The target is Ferredoxin-1 from Cyanobacteriota.

Target sequence: MTVYQVRLINEAQGLDCTIPVPDDQYILDIAKDNGIRLPSGCEQGDCSVCVAKLLNGQVDQREQKFLRPAEIALGYTVTCVAYPRSDCTLYTHQEQVLYQSSLYHQPNSD

Starting minibinder sequence: MELFIYEELGYLYIAVFAPLSASEEDIYRELRRNGYDPKELTFVFAVFMYDDGYRAVTFRRRLN

A model of the two together, with the target as the first chain:
Amino acid sequence: MTVYQVRLINEAQGLDCTIPVPDDQYILDIAKDNGIRLPSGCEQGDCSVCVAKLLNGQVDQREQKFLRPAEIALGYTVTCVAYPRSDCTLYTHQEQVLYQSSLYHQPNSD
Amino acid sequence: MELFIYEELGYLYIAVFAPLSASEEDIYRELRRNGYDPKELTFVFAVFMYDDGYRAVTFRRRLN
């Protein structure tokens, strides 16, 4: 178990804090444990409510079921099912920004 | 390997979807094959996708 420093930023929310998140814990859960109010919804990786944008560092969100590859490439992170894999910085409250990004989505070709 | 390329806030971003077995050199070679000089790029973030043992490794540079 490695503990990473995860910085959570959103100036409009008055948020800039760094929390210790073990690599086997979800970022959202530890943020809540530290008294940081972040958007949460299903907490199952199935919705966009808790989405943040990864600005630097590495995360593992293998359980997420909402984001498409293009959105993952843009750094979007479903924090309720995301583990840190390095010290990282996330820009929180990004649900509305995510929907703006998905306007560029190609039709699903599965 | 596949590249996903986008522009945001004055930067060009390039995400390389690579198998976990791919080395840093393999990624730089793929960037060069697609016309992007790794010396001009800065690493930004990576997201692990364990479904198929892949990661998306993202770099950026300023737009002129």

All structures and binding effects described here are computed predictions, with no experimental measurement behind them.

What happens if the binder takes two mutations together, Phe48 to Trp and Asp51 to Asn? Phe48, on the third strand, lies against target Gln58 and Asp60 and pairs its backbone with Val59. Binder Asp51, in the following loop, only grazes target Arg62.

Result: The variant is a far better predicted binder and becomes the parent sequence. Trp48 adds hydrogen bonds to target Gln58 and the Gln61 backbone, while Asn51 settles against target Arg62. Binder Phe43 and Met49 also gain contacts. Closer strand pairing may explain the gain, though neither mutation can be credited alone.

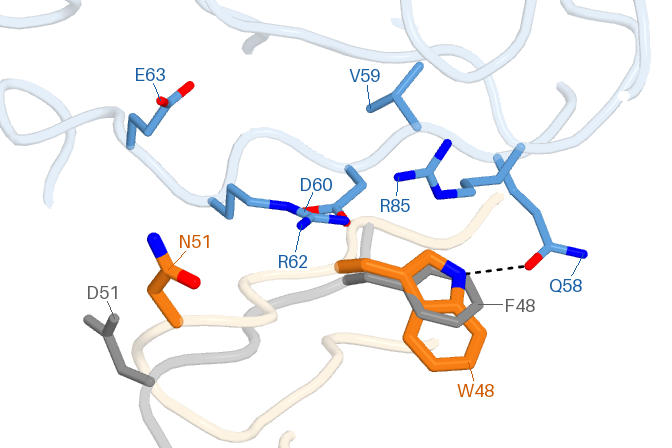
Phe48 to Trp and Asp51 to Asn, with old side chains gray, new ones orange, and target residues including Gln58, Asp60 and Arg62 blue. These views use one predicted model apiece and draw its polar contacts as dashes; a bond that most other predictions lack is treated as absent in the text.

How does Trp48 to Leu fare? The tryptophan hydrogen-bonds to target Gln58 and covers Val59 and Asp60.

Result: This is a far poorer predicted binder, so Trp48 stays. Leucine keeps the backbone pairing but packs only against target Asp60, and binder Met49 loses target Gln61 and Gln64. In this sequence, the change seems to loosen its neighbor's packing too.

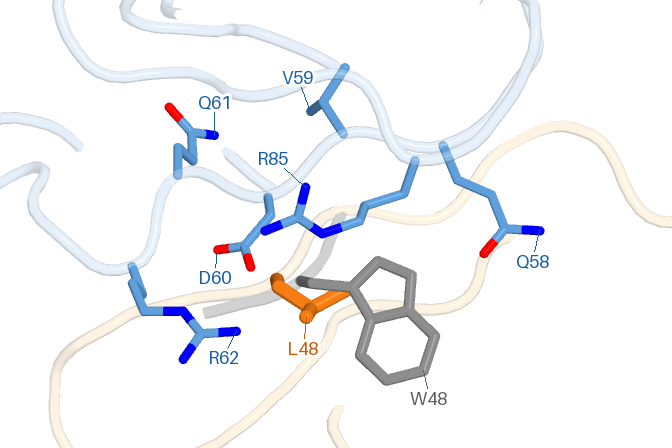
Trp48 to Leu beside target Gln58, Val59, Asp60 and Gln61.

What about Ala15 to Gly with Val44 to Ala? Ala15, on the binder's second strand, rests on target Ala73, while Val44, on the third, brushes target Leu55, Asn56 and Gly57.

Result: The pair makes a poorer predicted binder and is dropped. Gly15 hardly reaches target Ala73 and Ala44 remains marginal, although some contacts appear elsewhere. Both mutations lower the preference for strand structure, which may weaken the sheet.

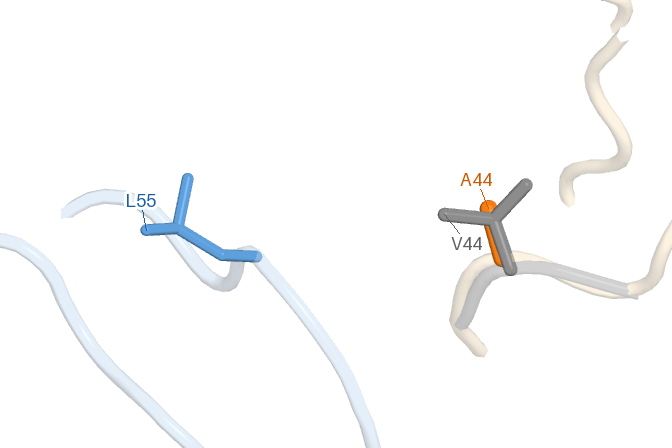
Val44 to Ala near target Leu55.

What follows from Phe4 to Trp together with Phe45 to Met? Phe4, on the first strand, touches Ala70 and Ala73 of a target helix. Binder Phe45, on the third strand, sits against target Leu54, Asn56, Leu74 and Gly75.

Result: A far poorer predicted binder emerges, and the parent sequence stands. The variant cannot be placed reliably on the target, so there are no new contacts to read. Crowding by tryptophan or loss of the flat ring at position 45 could be responsible.

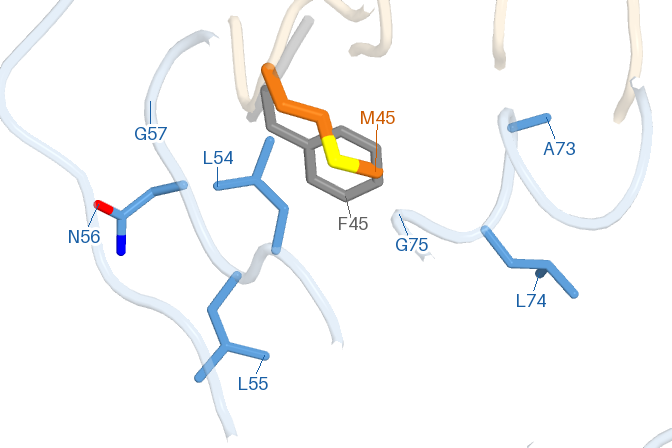
Phe45 to Met with target Leu54, Asn56, Leu74 and Gly75.

What does Tyr6 to Ile do? This first-strand tyrosine hydrogen-bonds to the backbone of target Ala73 and leans on Leu74.

Result: It gives a far poorer predicted binder and is not kept. Isoleucine touches target Ala70, Leu74 and Leu103, but its side chain cannot hydrogen-bond. Binder Phe4 also loses target Ala73, and binder Trp48 its bond to Gln58. The tyrosine probably helps position the sheet against the helix.

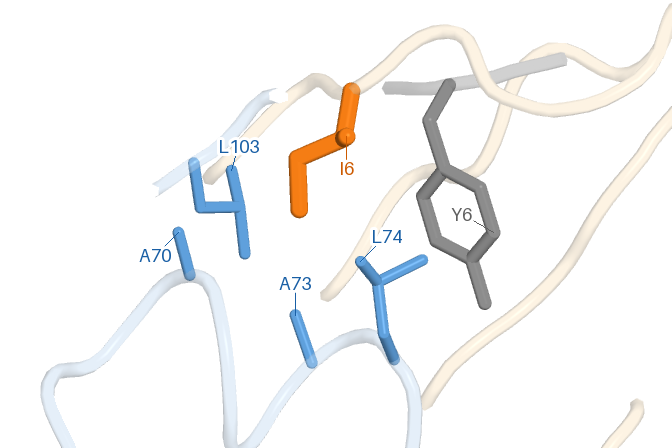
Tyr6 to Ile among target Ala70, Ala73, Leu74 and Leu103.

And Ala56 to Arg, on the fourth strand? The alanine makes only glancing contact with target Ile72.

Result: The variant, a far poorer predicted binder, is set aside. No dependable bound arrangement is found. A long, charged side chain plausibly fits badly so close to a nonpolar part of the target helix.

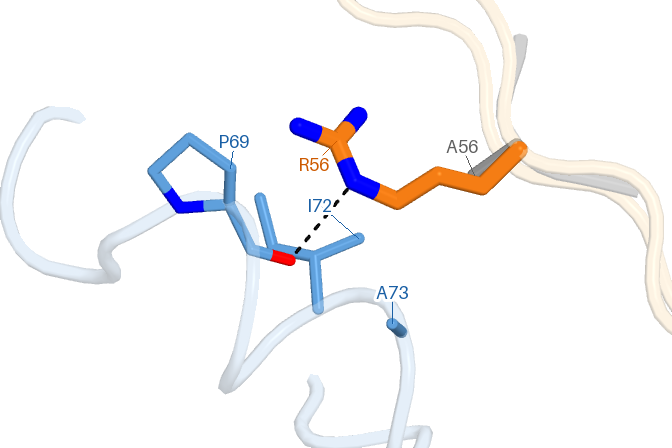
Ala56 to Arg near target Pro69, Ile72 and Ala73.

How does the third strand respond to Phe43 to Leu plus Val47 to Met? Phe43 lies on target Gln58, and Val47 meets target Val59, Gln61 and Ile72.

Result: Together they yield a far poorer predicted binder, and neither is retained. Leu43 has no lasting target contact, and binder Trp48 loses its hydrogen bond to target Gln58. Met47 reaches target Leu54 and Gly75 but leaves Gln61. Either the missing ring or the longer side chain could disturb the fit.

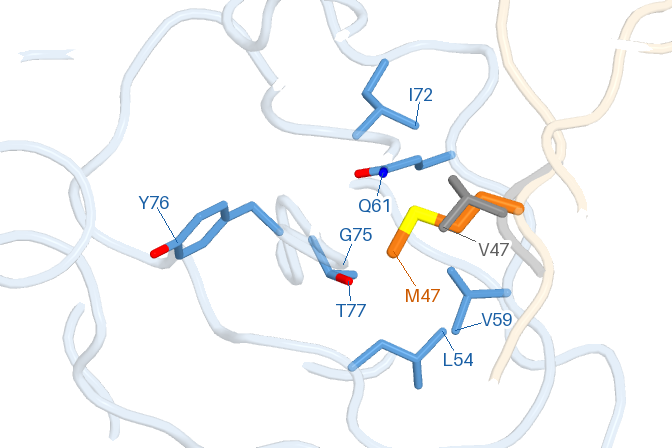
Val47 to Met among target Leu54, Val59, Gln61, Ile72 and Gly75.

What is the effect of Tyr50 to Glu? This loop tyrosine rests against target Arg62.

Result: The variant is a better predicted binder and takes over as the parent sequence. Glu50 keeps that contact, adds a salt bridge to target Arg62 and makes a backbone hydrogen bond to Asp60. These gains apparently outweigh the repulsion expected from the nearby negative charge of Asp60.

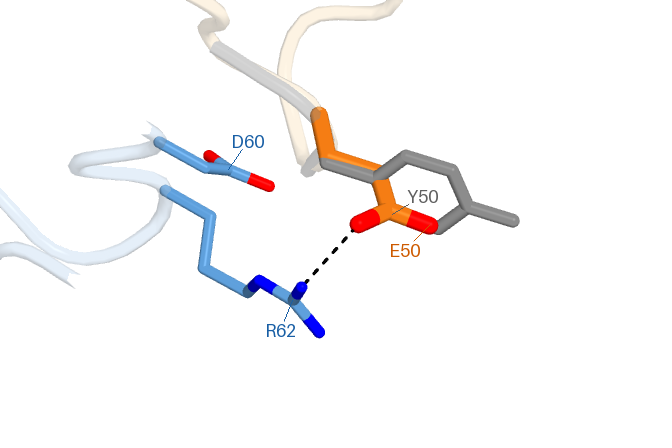
Tyr50 to Glu beside target Asp60 and Arg62.

With Glu50 in place, what comes of Trp48 to Phe, which restores the starting residue? Tryptophan still hydrogen-bonds to target Gln58 and covers Val59 and Asp60.

Result: Phenylalanine makes a better predicted binder, which becomes the parent sequence. It lies across target Gln58, Val59 and Asp60 and keeps the backbone bonds to Val59 and Gln61. The hydrogen bond to Gln58 thus seems dispensable here, although the contacts do not explain why the smaller ring is preferred.

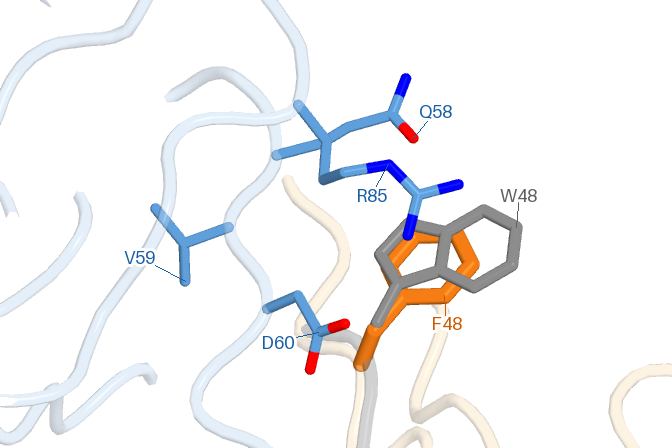
Trp48 to Phe over target Gln58, Val59 and Asp60.

What, then, of Phe48 to Leu, replacing the ring that spans target Gln58, Val59 and Asp60?

Result: This is a comparable predicted binder, and Phe48 stays. Leucine preserves the backbone pairing and packs only on target Asp60. Unlike in the earlier leucine variant, binder Met49 loses no contacts, perhaps because Glu50 now steadies this end of the strand.

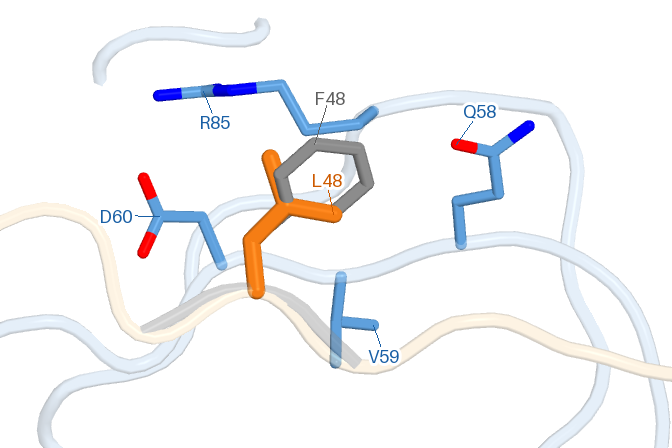
Phe48 to Leu next to target Gln58, Val59 and Asp60.

How does the loop take Asn51 to Ser? The asparagine touches target Arg62 and hydrogen-bonds to its backbone.

Result: Serine gives a poorer predicted binder, so Asn51 remains. Contact with target Arg62 survives but the hydrogen bond does not, probably because serine is too short to reach the backbone.

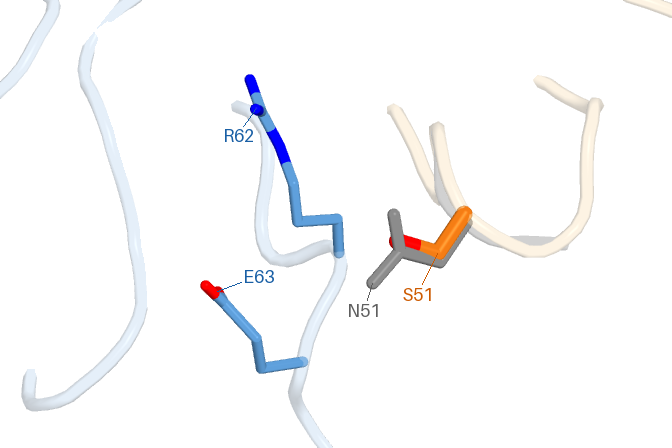
Asn51 to Ser beside target Arg62 and Glu63.

What happens with Phe4 to Ile? The ring sits on target Ala70 and Ala73.

Result: The variant is about as good a predicted binder as the parent sequence, which is retained. Ile4 meets target Pro69 and Ala73, and binder Phe17 picks up target Ile72. This patch of helix seems to accept more than one nonpolar shape.

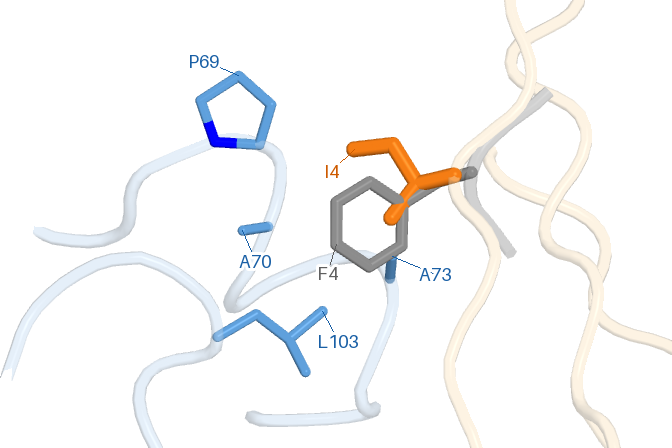
Phe4 to Ile against target Pro69, Ala70 and Ala73.

Where does Phe48 to Tyr lead? It adds a hydroxyl to the ring lying over target Gln58, Val59 and Asp60.

Result: Tyrosine produces a similar predicted binder and is not adopted. It keeps the packing and backbone pairing and adds a hydrogen bond to target Gln58. That bond may do little more than replace bonds to water.

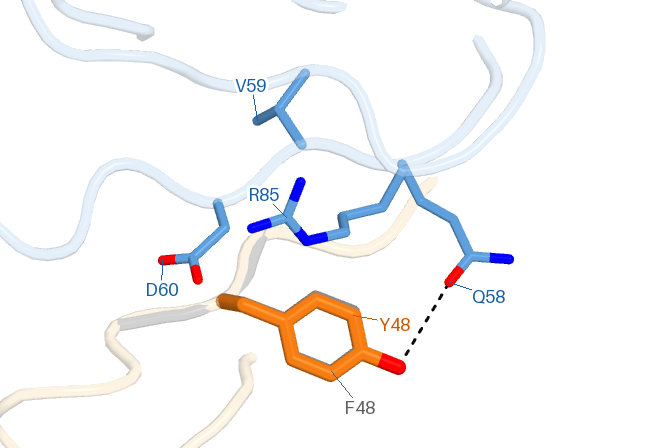
Phe48 to Tyr with target Gln58, Val59 and Asp60.

What does Glu8 to Leu change? This first-strand glutamate forms a salt bridge with target Lys53.

Result: As a predicted binder the variant is essentially unchanged, and Glu8 is kept. Leucine loses the bridge and only skims target Lys53. The charge pair likely contributes little, as is common when water can reach both partners.

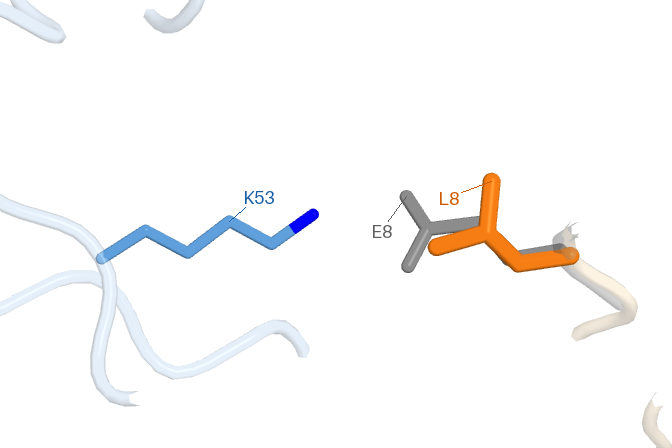
Glu8 to Leu near target Lys53.

And Asp52 to Glu, which lengthens a loop side chain that just brushes target Arg62?

Result: The outcome is a roughly equivalent predicted binder, leaving the parent sequence as it is. Glu52 makes no persistent contact with the target, suggesting that this position lies outside the working interface.

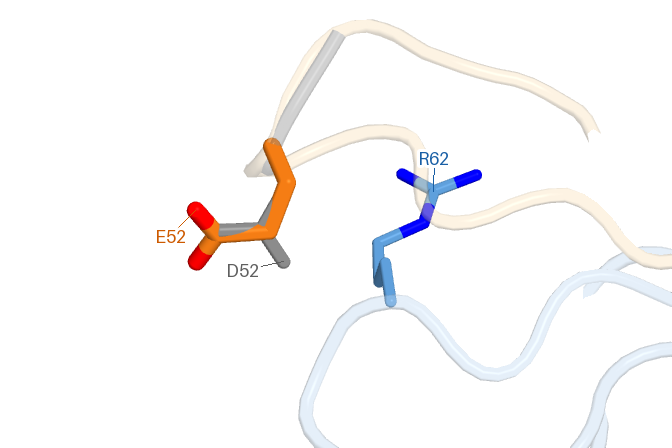
Asp52 to Glu near target Arg62.

How do Ala15 to Ile and Val47 to Met behave together? Ala15 touches target Ala73, while Val47 sits among target Val59, Gln61 and Ile72.

Result: The combination is a far poorer predicted binder and is discarded. Ile15 still touches target Ala73, and Met47 adds target Leu54 and Gly75, but binder Tyr6 loses its hydrogen bond to the helix. Extra bulk may push sheet and helix apart. Both variants containing Met47 fare badly, though neither isolates it.

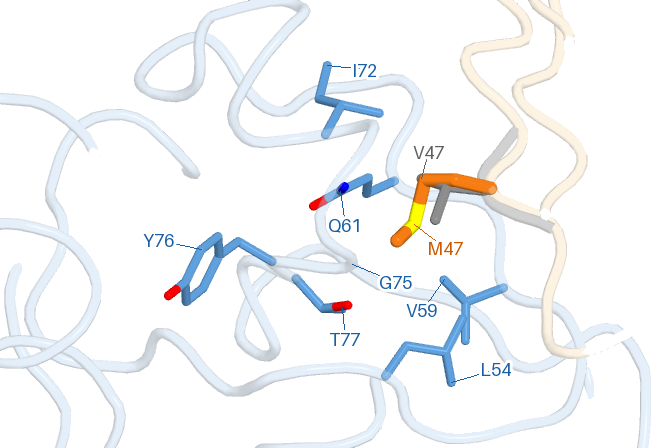
Val47 to Met with target Leu54, Val59, Gln61, Ile72 and Gly75.

What comes of Phe48 to Gln, putting an amide where the ring covers target Gln58, Val59 and Asp60?

Result: Glutamine makes a far poorer predicted binder, and Phe48 is retained. The strand pairing holds, but packing shrinks to target Asp60. Binder Met49 loses target Gln61 and Gln64, and binder Glu50 loses its backbone bond to Asp60. Since leucine is tolerated in the same parent sequence, polarity or flexibility is a likelier cause than the missing ring.

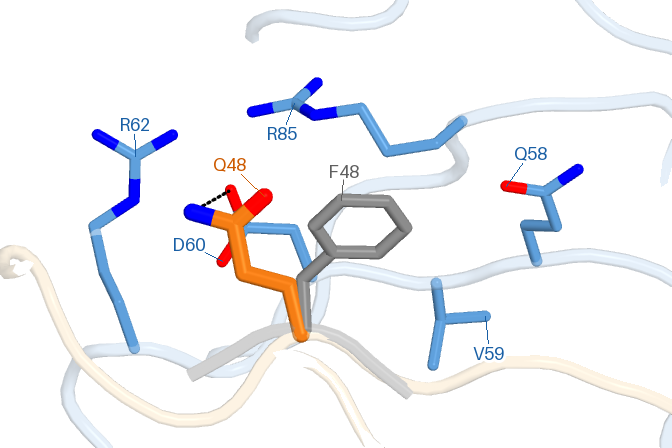
Phe48 to Gln beside target Gln58, Val59, Asp60 and Arg62.

The best design overall is a far better predicted binder than the start, from which it differs only by Tyr50 to Glu and Asp51 to Asn.

Final sequence: MELFIYEELGYLYIAVFAPLSASEEDIYRELRRNGYDPKELTFVFAVFMENDGYRAVTFRRRLN

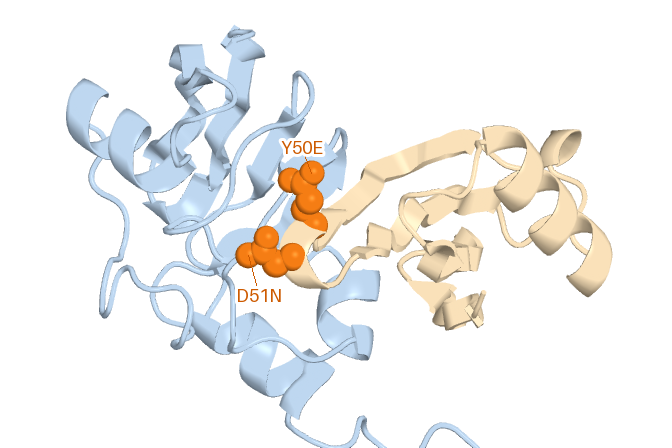
The final complex, with the target pale blue, the binder pale orange and the side chains that differ from the start as orange spheres.

So what does this target want from a binder? The predictions favor a strand whose backbone, at binder positions 44, 46 and 48, pairs with target Gly57, Val59 and Gln61. Position 48 suits phenylalanine, with tyrosine or leucine comparable once Glu50 is present; tryptophan does less well there, and glutamine much worse. In the adjoining loop, the favored residues are Glu50, to meet the charge of target Arg62, and Asn51, to reach its backbone.

Against the target helix, the predictions favor keeping binder Tyr6 for its hydrogen bond to target Ala73, with phenylalanine or isoleucine at binder position 4. They also support retaining binder Ala15, Phe43, Phe45 and Val47, although that evidence comes only from paired mutations. Arginine at position 56 is best avoided, and added bulk facing the helix deserves caution. The salt bridge to target Lys53 and an extra hydrogen bond to target Gln58 add little to predicted binding.